# Side-chain substitutions in a minibinder against FMN reductase

The target was FMN reductase from Thalassospira.

Target sequence: MMERLNLAIIYGSASKGRFCDTIVNWLVPIILEDGDFLIETIDPALIKHTPRSGRQNCPVTTQIRPAIAEADAYLIVTPEYNHSFTGELKLLIDSARDEWCRKPAGFVTYGGISGGLRAAEQLRNVFGELHVATIRETVSFANVWDCFGDDGRPYDNATARAAVQKQLADLKWWARALRDARLPLETLEHAPVAGTGPQQGIQGTLQNQFA

Starting binder sequence: MRRILLPGRDGIYFVFEKEDDDDGYVTVRGYRYDYDDDEYDFSNLETVRFPSDDRRAYLAFITAYMERNR

Co-folded model of the target and the binder:
């Protein structure tokens, strides 16, 4: 039996009344039913910044850097703003660096005519810099306000669920492959840099928290 | 511990905390958080335990909790 994968679901907007809420509320049951992911949500709307005072006033939000570091995969749910993704998402991405490295990300996008696909394409460039493998399978809702009913489900729920299930299958493949590949790198993380090959003393201080 | 925060109505979030216990079970707590007032709401706190591999129990709990407390 394979161990389950840590999945961070990242909200791509912090606006009150954002459509991300509807989409994530619909996605979480589907992902739990799939069963191979342990979910954590990361929501920029729940990040309360109190500069200089040291007070962090978001008692239920997950700390961003630890959540990014612990994740085996990311699923980013984002609108398209001005041909791109949101500023709030960029600030969240910029709050971590090495924690992103060598992990896959998938996109669930929404918007008007483009379905948020231009936001996804801009994000692929950002994540390429962070050594994130952005997967091919993307779920997109064009003219999103016409896609969802009052119950918070897509009108064509069967088709939308199938697209998510296909995306999750692809995301799992990448997440498992990259988690396995990271284990030797994580073991070497604390070893001094040597001028020779990768057998630089496998005795790292990292525990089995990444198994 | 893993947290799922799902928005409800009027600035209320449903919070689901899942923690692995030492005995192959998980403990899940569901409660509400009012973001605008920055207040926990434990008046409707529910706690359940189930085997860690029981995917249906977690989903069923989340769904029922949100229905009861929307």
């Amino acid at each position: 039996m394979m161990e389950r994968l840590n999945l961070a679901i990242i909200y791509g907007s912090a606006s009150k009344g954002r459509f991300c809420d509807t989409i994530v509320n619909w996605l979480v049951p589907i992902i739990l039913e799939d069963g191979d992911f342990l979910i954590e949500t990361i929501d920029p709307a729940l990040i309360k910044h109190t500069p200089r005072s040291g007070r962090q006033n978001c008692p239920v939000t997950t700390q961003i850097r630890p959540a990014i570091a612990e994740a085996d995969a990311y699923l980013i749910v984002t609108p398209e703003y001005n041909h791109s993704f949101t500023g709030e998402l960029k600030l969240l991405i910029d709050s971590a660096r090495d924690e992103w490295c060598r992990k896959p990300a998938g996109f669930v996008t929404y918007g008007g005519i483009s379905g948020g696909l231009r936001a996804a394409e801009q994000l692929r460039n950002v994540f390429g810099e962070l050594h994130v493998a952005t997967i091919r399978e993307t779920v997109s809702f064009a003219n999103v306000w016409d896609c969802f009913g009052d119950d918070g489900r897509p009108y064509d729920n069967a088709t939308a669920r199938a697209a998510v299930q296909k995306q999750l299958a692809d995301l799992k493949w990448w997440a498992r492959a990259l988690r396995d590949a990271r284990l030797p790198l994580e073991t070497l993380e604390h070893a001094p840099v040597a001028g020779t090959g990768p057998q630089q003393g496998i005795q790292g201080t990292l525990q089995n928290q990444f198994a | 511990m893993r947290r799922i925060l799902l928005p409800g109505r009027d600035g209320i979030y449903f919070v689901f905390e899942k923690e692995d216990d030492d005995d192959g079970y998980v403990t899940v707590r569901g409660y509400r958080y009012d973001y605008d007032d920055d207040e926990y709401d434990f008046s409707n706190l529910e706690t359940v335990r189930f085997p860690s591999d029981d995917r249906r129990a977690y989903l069923a709990f989340i769904t029922a909790y949100m229905e009861r407390n929307r």

All structures and binding outcomes described here were predicted by computer, and none was measured.

## The binder's strands and an adjoining loop

The first variant, D36W+D38W, replaced two binder aspartates. Asp36, in a loop, had no lasting contact with the target, and Asp38, in strand 4, only grazed the target's Lys48 and Asn57. The variant ranked worse, so the starting sequence remained the working design. Its placement on the target was uncertain, and neither tryptophan could be blamed individually.

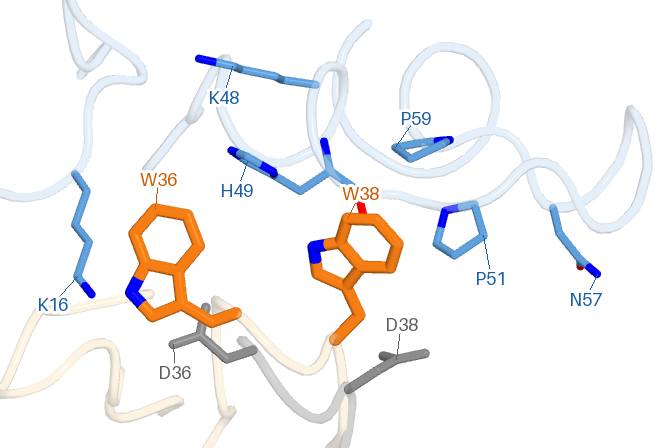
D36W+D38W near target Lys48, Pro51 and Asn57, with old side chains in gray, new ones in orange and target residues in blue. Dashes in these pictures mark polar contacts in a single prediction; the text goes by what most predictions agree on, which may be fewer bonds.

L6M altered a strand 1 leucine that rested against Val28 in a target helix. Computed binding was essentially unchanged, and leucine stayed. Methionine reached both Val28 and Asn25 of the target, suggesting that a flexible hydrophobic side chain of similar size could do the same job.

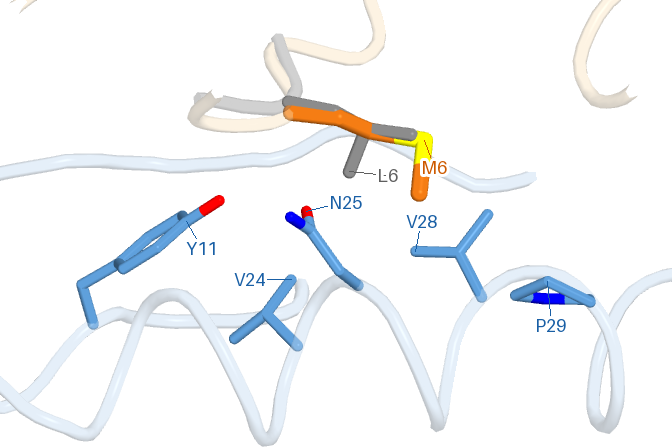
L6M beside target Val24, Asn25 and Val28.

In strand 2, Y13H replaced a tyrosine lying against the target's Leu46. The variant ranked about the same and was not adopted. Histidine may have been an adequate substitute ring, but the complex was modelled too uncertainly to tell.

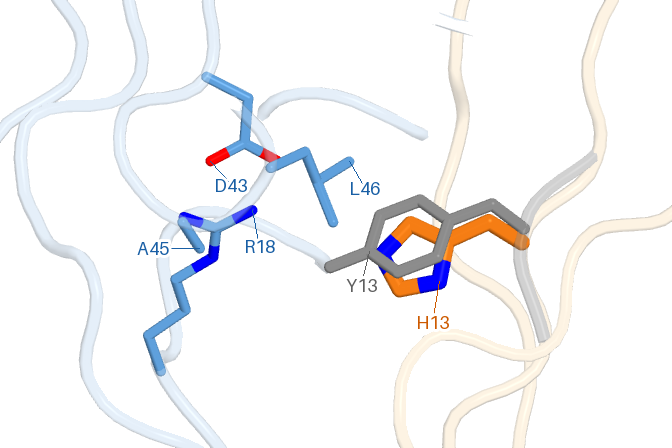
Y13H with target Arg18, Asp43 and Leu46.

## The binder's helix and strands 1 to 3

Ile62, in the binder's helix, made only glancing contact with the target's Leu32. With I62N, predicted affinity was lower, and the substitution was dropped. No reliable arrangement of the complex emerged. A polar amide may have disturbed hydrophobic packing, either at the interface or within the binder.

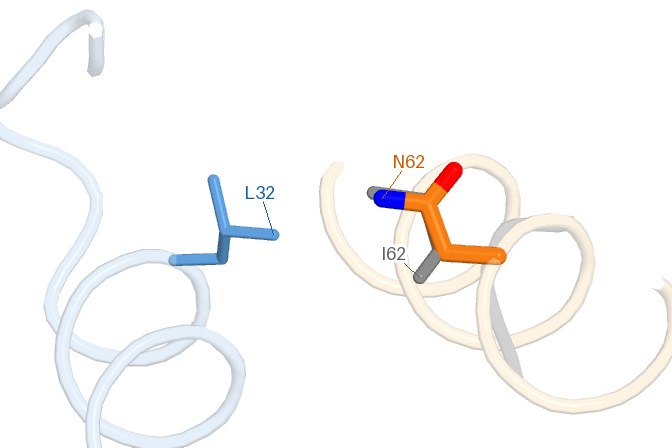
I62N next to target Leu32.

L6Q+V26A changed both the leucine touching target Val28 and a strand 3 valine with no regular partner on the target. Computed binding went down, and neither was kept. The new contacts could not be established. Polar glutamine plausibly suited Val28 poorly, although V26A could also have contributed by loosening the binder's fold.

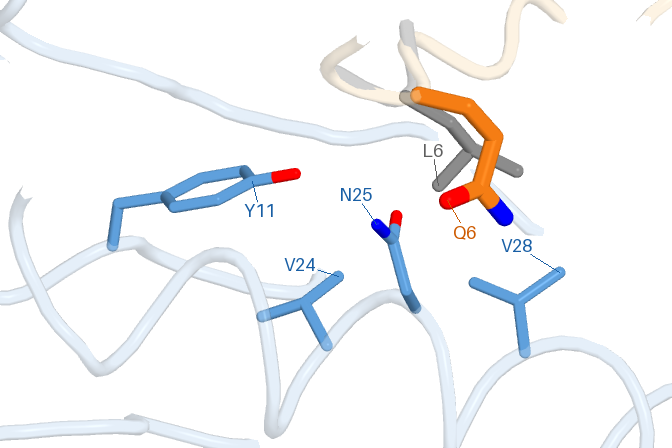
L6Q among target Tyr11, Val24, Asn25 and Val28.

L59A shortened a helix residue that lay against the target's Pro29 and Leu32. This variant ranked far better and became the working design. Alanine kept both contacts and also met target Glu33. Its small methyl group probably let the two helices fit together more comfortably, a reminder that a larger hydrophobic side chain need not pack better.

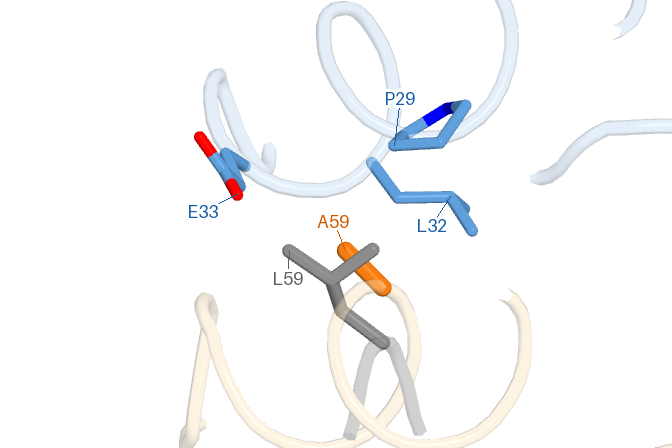
L59A facing target Pro29, Leu32 and Glu33.

The neighbouring binder residue, Tyr58, also leaned on target Leu32. Y58E weakened the modelled interaction and was set aside. Glutamate still reached Leu32, but binder Ala59 lost contact with target Pro29, and binder Arg55 lost its hydrogen bond to the backbone of target Asp34. A carboxylate was probably a poorer cover for leucine than an aromatic ring.

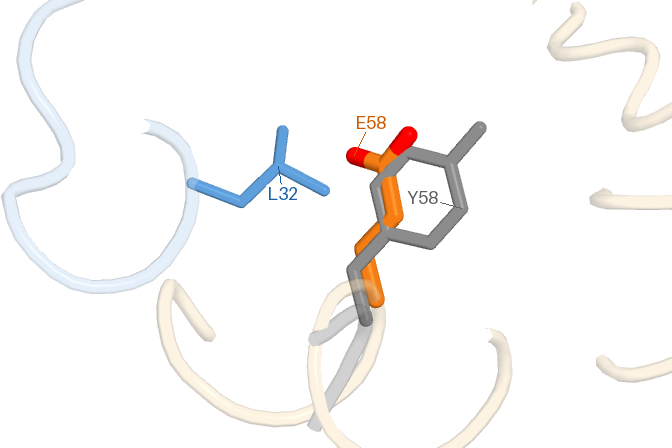
Y58E beside target Leu32.

I62Q returned to the helix isoleucine, which now brushed the target's Val28 and Leu32. Predicted affinity was far lower, so isoleucine stayed. Glutamine did lie against Leu32, while contacts shifted around binder Tyr33 and Tyr35. Since both amides had fared poorly here, the position seemed to need nonpolar character despite its light contact with the target.

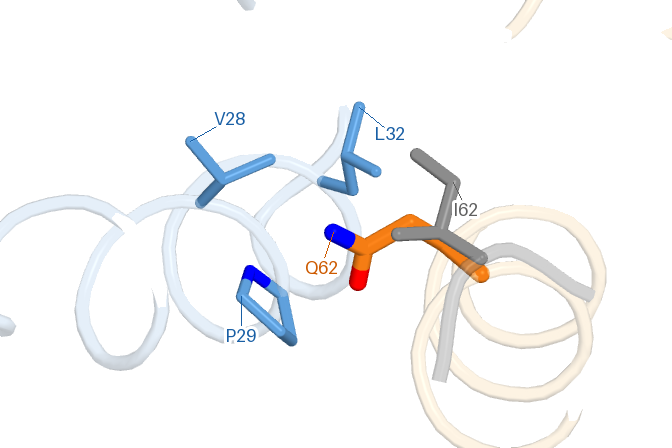
I62Q with target Val28, Pro29 and Leu32.

Y13E replaced a tyrosine that, in the working design, touched target Leu46 and hydrogen-bonded to target Asp43. The variant ranked far worse and was discarded. Although it could not be placed reliably, repulsion from Asp43 and the loss of a ring against Leu46 were likely causes. Both would fit the earlier tolerance of histidine.

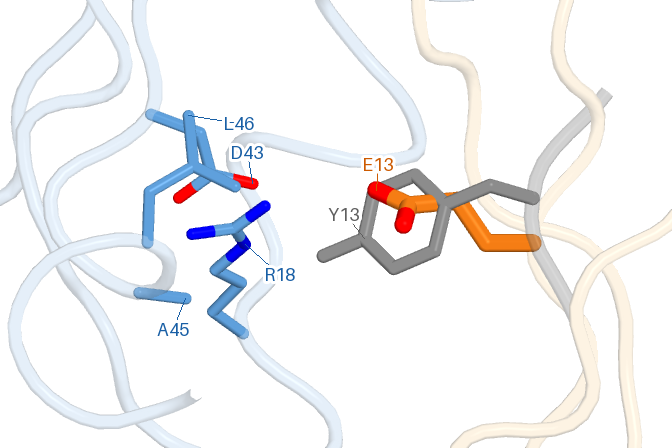
Y13E near target Arg18, Asp43 and Leu46.

## Strand 1 and the contacting loops

P7T+Y35T combined substitutions at two sites. Pro7, in strand 1, touched the target's Tyr11 and Asp21 and made a backbone hydrogen bond to its Asn25. Tyr35, in a loop, touched target Leu46 and hydrogen-bonded to the backbone of target Ala45. Computed binding went up, and both substitutions joined L59A in the working design.

Thr7 kept the bond to Asn25 and added one to Asp21, while binder Leu6 gained contact with Asn25. Thr35 only skimmed Leu46. Threonine can donate hydrogen bonds where proline cannot, which may explain the gain, but neither substitution was tested alone.

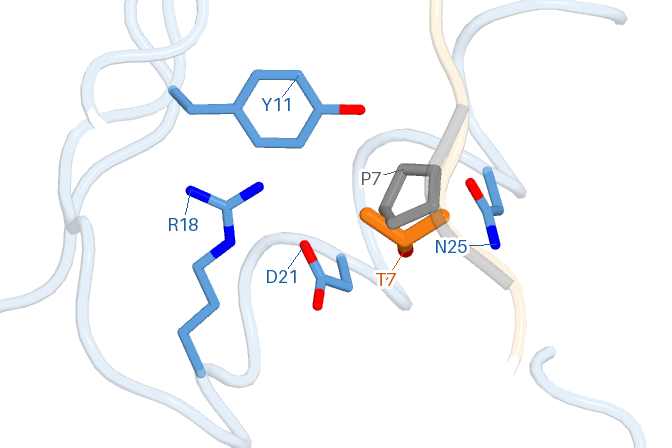
P7T among target Tyr11, Asp21 and Asn25.

R55Y changed a loop arginine that hydrogen-bonded to the backbone of target Asp34 and lay over target Gly35. The modelled interaction became much weaker, and arginine was retained. Tyrosine still touched Gly35 but lacked the hydrogen bond, and binder Ser52 lost its backbone bond to target Arg4. A new salt bridge from binder Arg2 to target Glu40 apparently could not make up for the loop's lost anchoring.

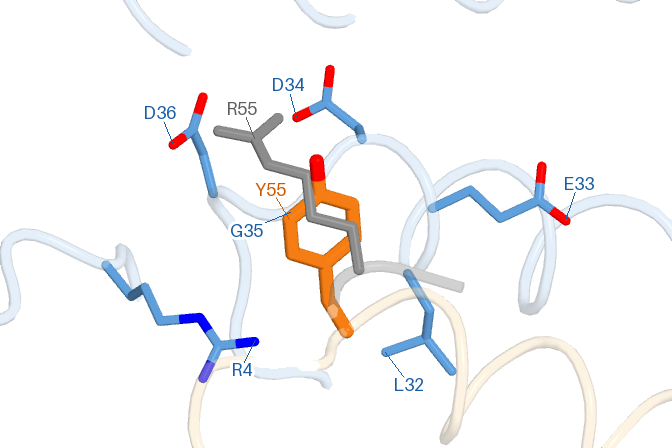
R55Y beside target Arg4, Asp34, Gly35 and Asp36.

L6I+R55L altered the same arginine, with its contacts to target Asp34 and Gly35, along with the leucine now touching target Val24, Asn25 and Val28. The pair ranked far worse and was rejected. No dependable binding geometry was found. A leucine side chain at 55 could not hydrogen-bond, and β-branched isoleucine may have fitted poorly at 6, but their effects could not be separated.

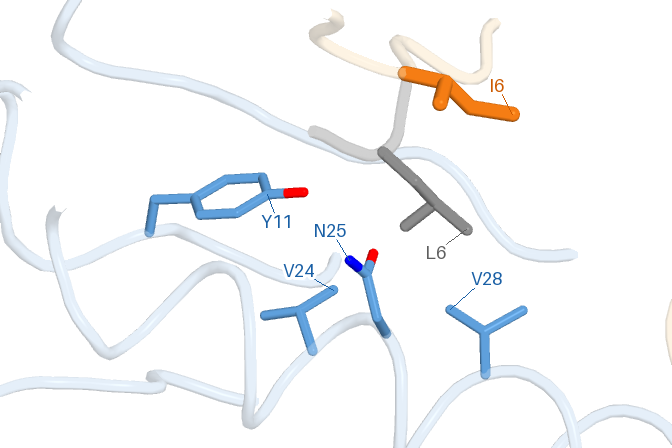
L6I with target Val24, Asn25 and Val28.

L6G removed altogether the side chain that met target Val24, Asn25 and Val28. Computed binding fell sharply, so leucine again stayed. The binder's position was left unresolved. Glycine probably opened a gap and made the strand more flexible, whereas methionine had preserved the hydrophobic bulk.

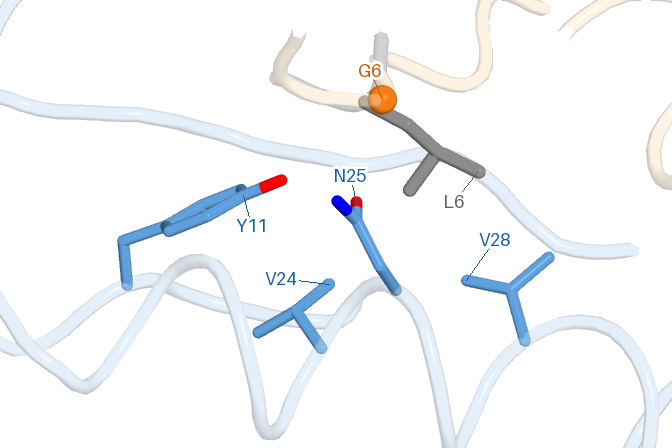
L6G near target Tyr11, Val24, Asn25 and Val28.

## Across the sheet and along the helix

K18R exchanged a strand 2 lysine that sat close to another positive charge, the target's Arg4. Predicted affinity was higher, and the substitution entered the working design. Arginine remained near Arg4 but also reached target Leu38. The benefit therefore seemed to come from added packing by the longer side chain, since the like charges were still neighbours.

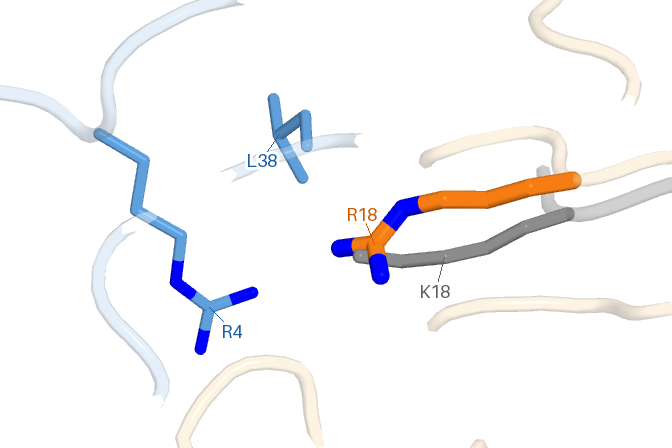
K18R with target Arg4 and Leu38.

In strand 1, Ile4 nestled among the target's Val28, Leu32 and Ile39. I4S ranked far worse and was not carried forward. Serine hydrogen-bonded to the backbone of Ile39, but the binder shifted, losing backbone bonds from its Arg3 to target Thr41 and from its Leu5 to target Tyr11. Isoleucine had probably held the strand in place, a role that new contacts elsewhere did not replace.

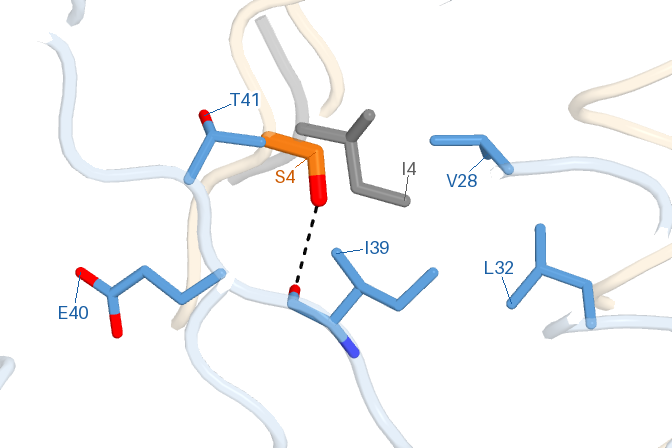
I4S among target Val28, Leu32, Ile39 and Thr41.

Y33R replaced a strand 3 tyrosine resting on Val60 in a target loop. The modelled interaction weakened, and tyrosine was kept. Arginine made only marginal contact with target Pro59, suggesting that a flexible, charged side chain could not cover the valine as the ring had.

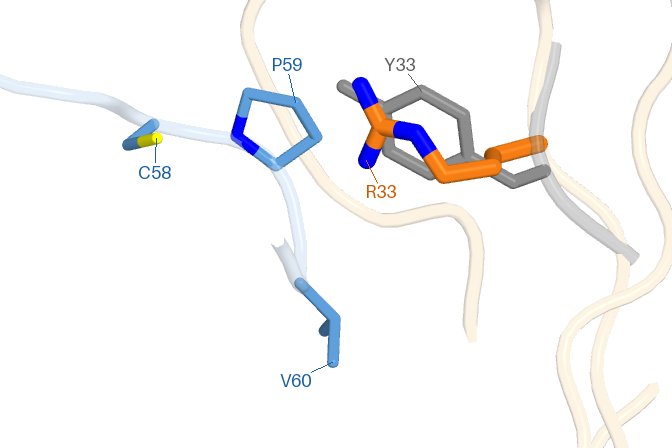
Y33R beside target Cys58, Pro59 and Val60.

T63F enlarged a helix threonine that lightly met the target's Pro29. Computed binding went down, leaving the working design unchanged. Phenylalanine found no consistent partner on the target, and the contacts offered no clear explanation for the decline.

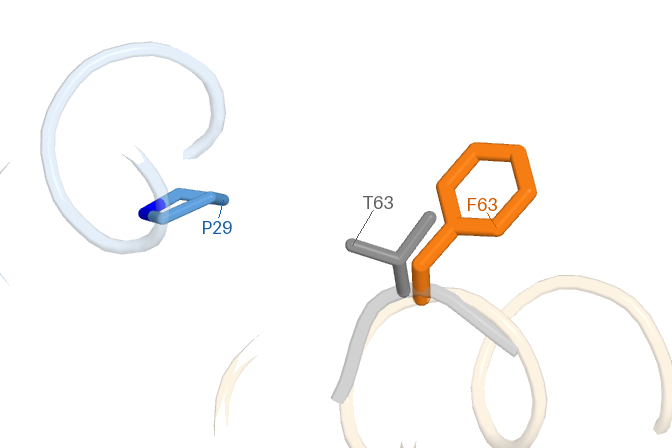
T63F near target Pro29.

## The interface as a whole

The best-ranked design carried P7T+K18R+Y35T+L59A. It ranked far better than the start, and its interface was predicted with confidence.

Final binder sequence: MRRILLTGRDGIYFVFEREDDDDGYVTVRGYRYDTDDDEYDFSNLETVRFPSDDRRAYAAFITAYMERNR

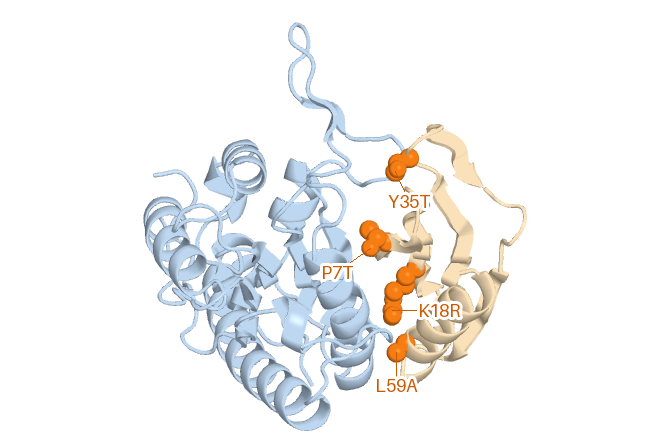
The whole final complex, with the target in pale blue, the binder in pale orange and side chains that differ from the start as orange spheres.

The predictions favored a binder whose first strand made backbone hydrogen bonds to the target's Thr41 and Tyr11, supported by sizeable hydrophobic side chains: isoleucine at 4 and leucine or methionine at 6, both against target Val28. Threonine at 7 added a bond to target Asp21, though it was favored only as tested, together with Thr35. Along the binder's helix, the target surface around Pro29 and Leu32 was best matched by an aromatic residue at 58, a small one at 59 and a nonpolar one at 62.

Around this centre, the predictions favored rings at binder positions 13 and 33, against target Leu46 and Val60 respectively. Arginine suited position 18, where it reached target Leu38, and position 55, where in the final design it bonded to the backbone of target Asp34 and formed a salt bridge with target Asp36. The changes to avoid were polar residues at 4 or 62, glycine at 6, acids at 13 or 58, arginine at 33, loss of Arg55, bulky residues at 59 or 63, and paired tryptophans at 36 and 38.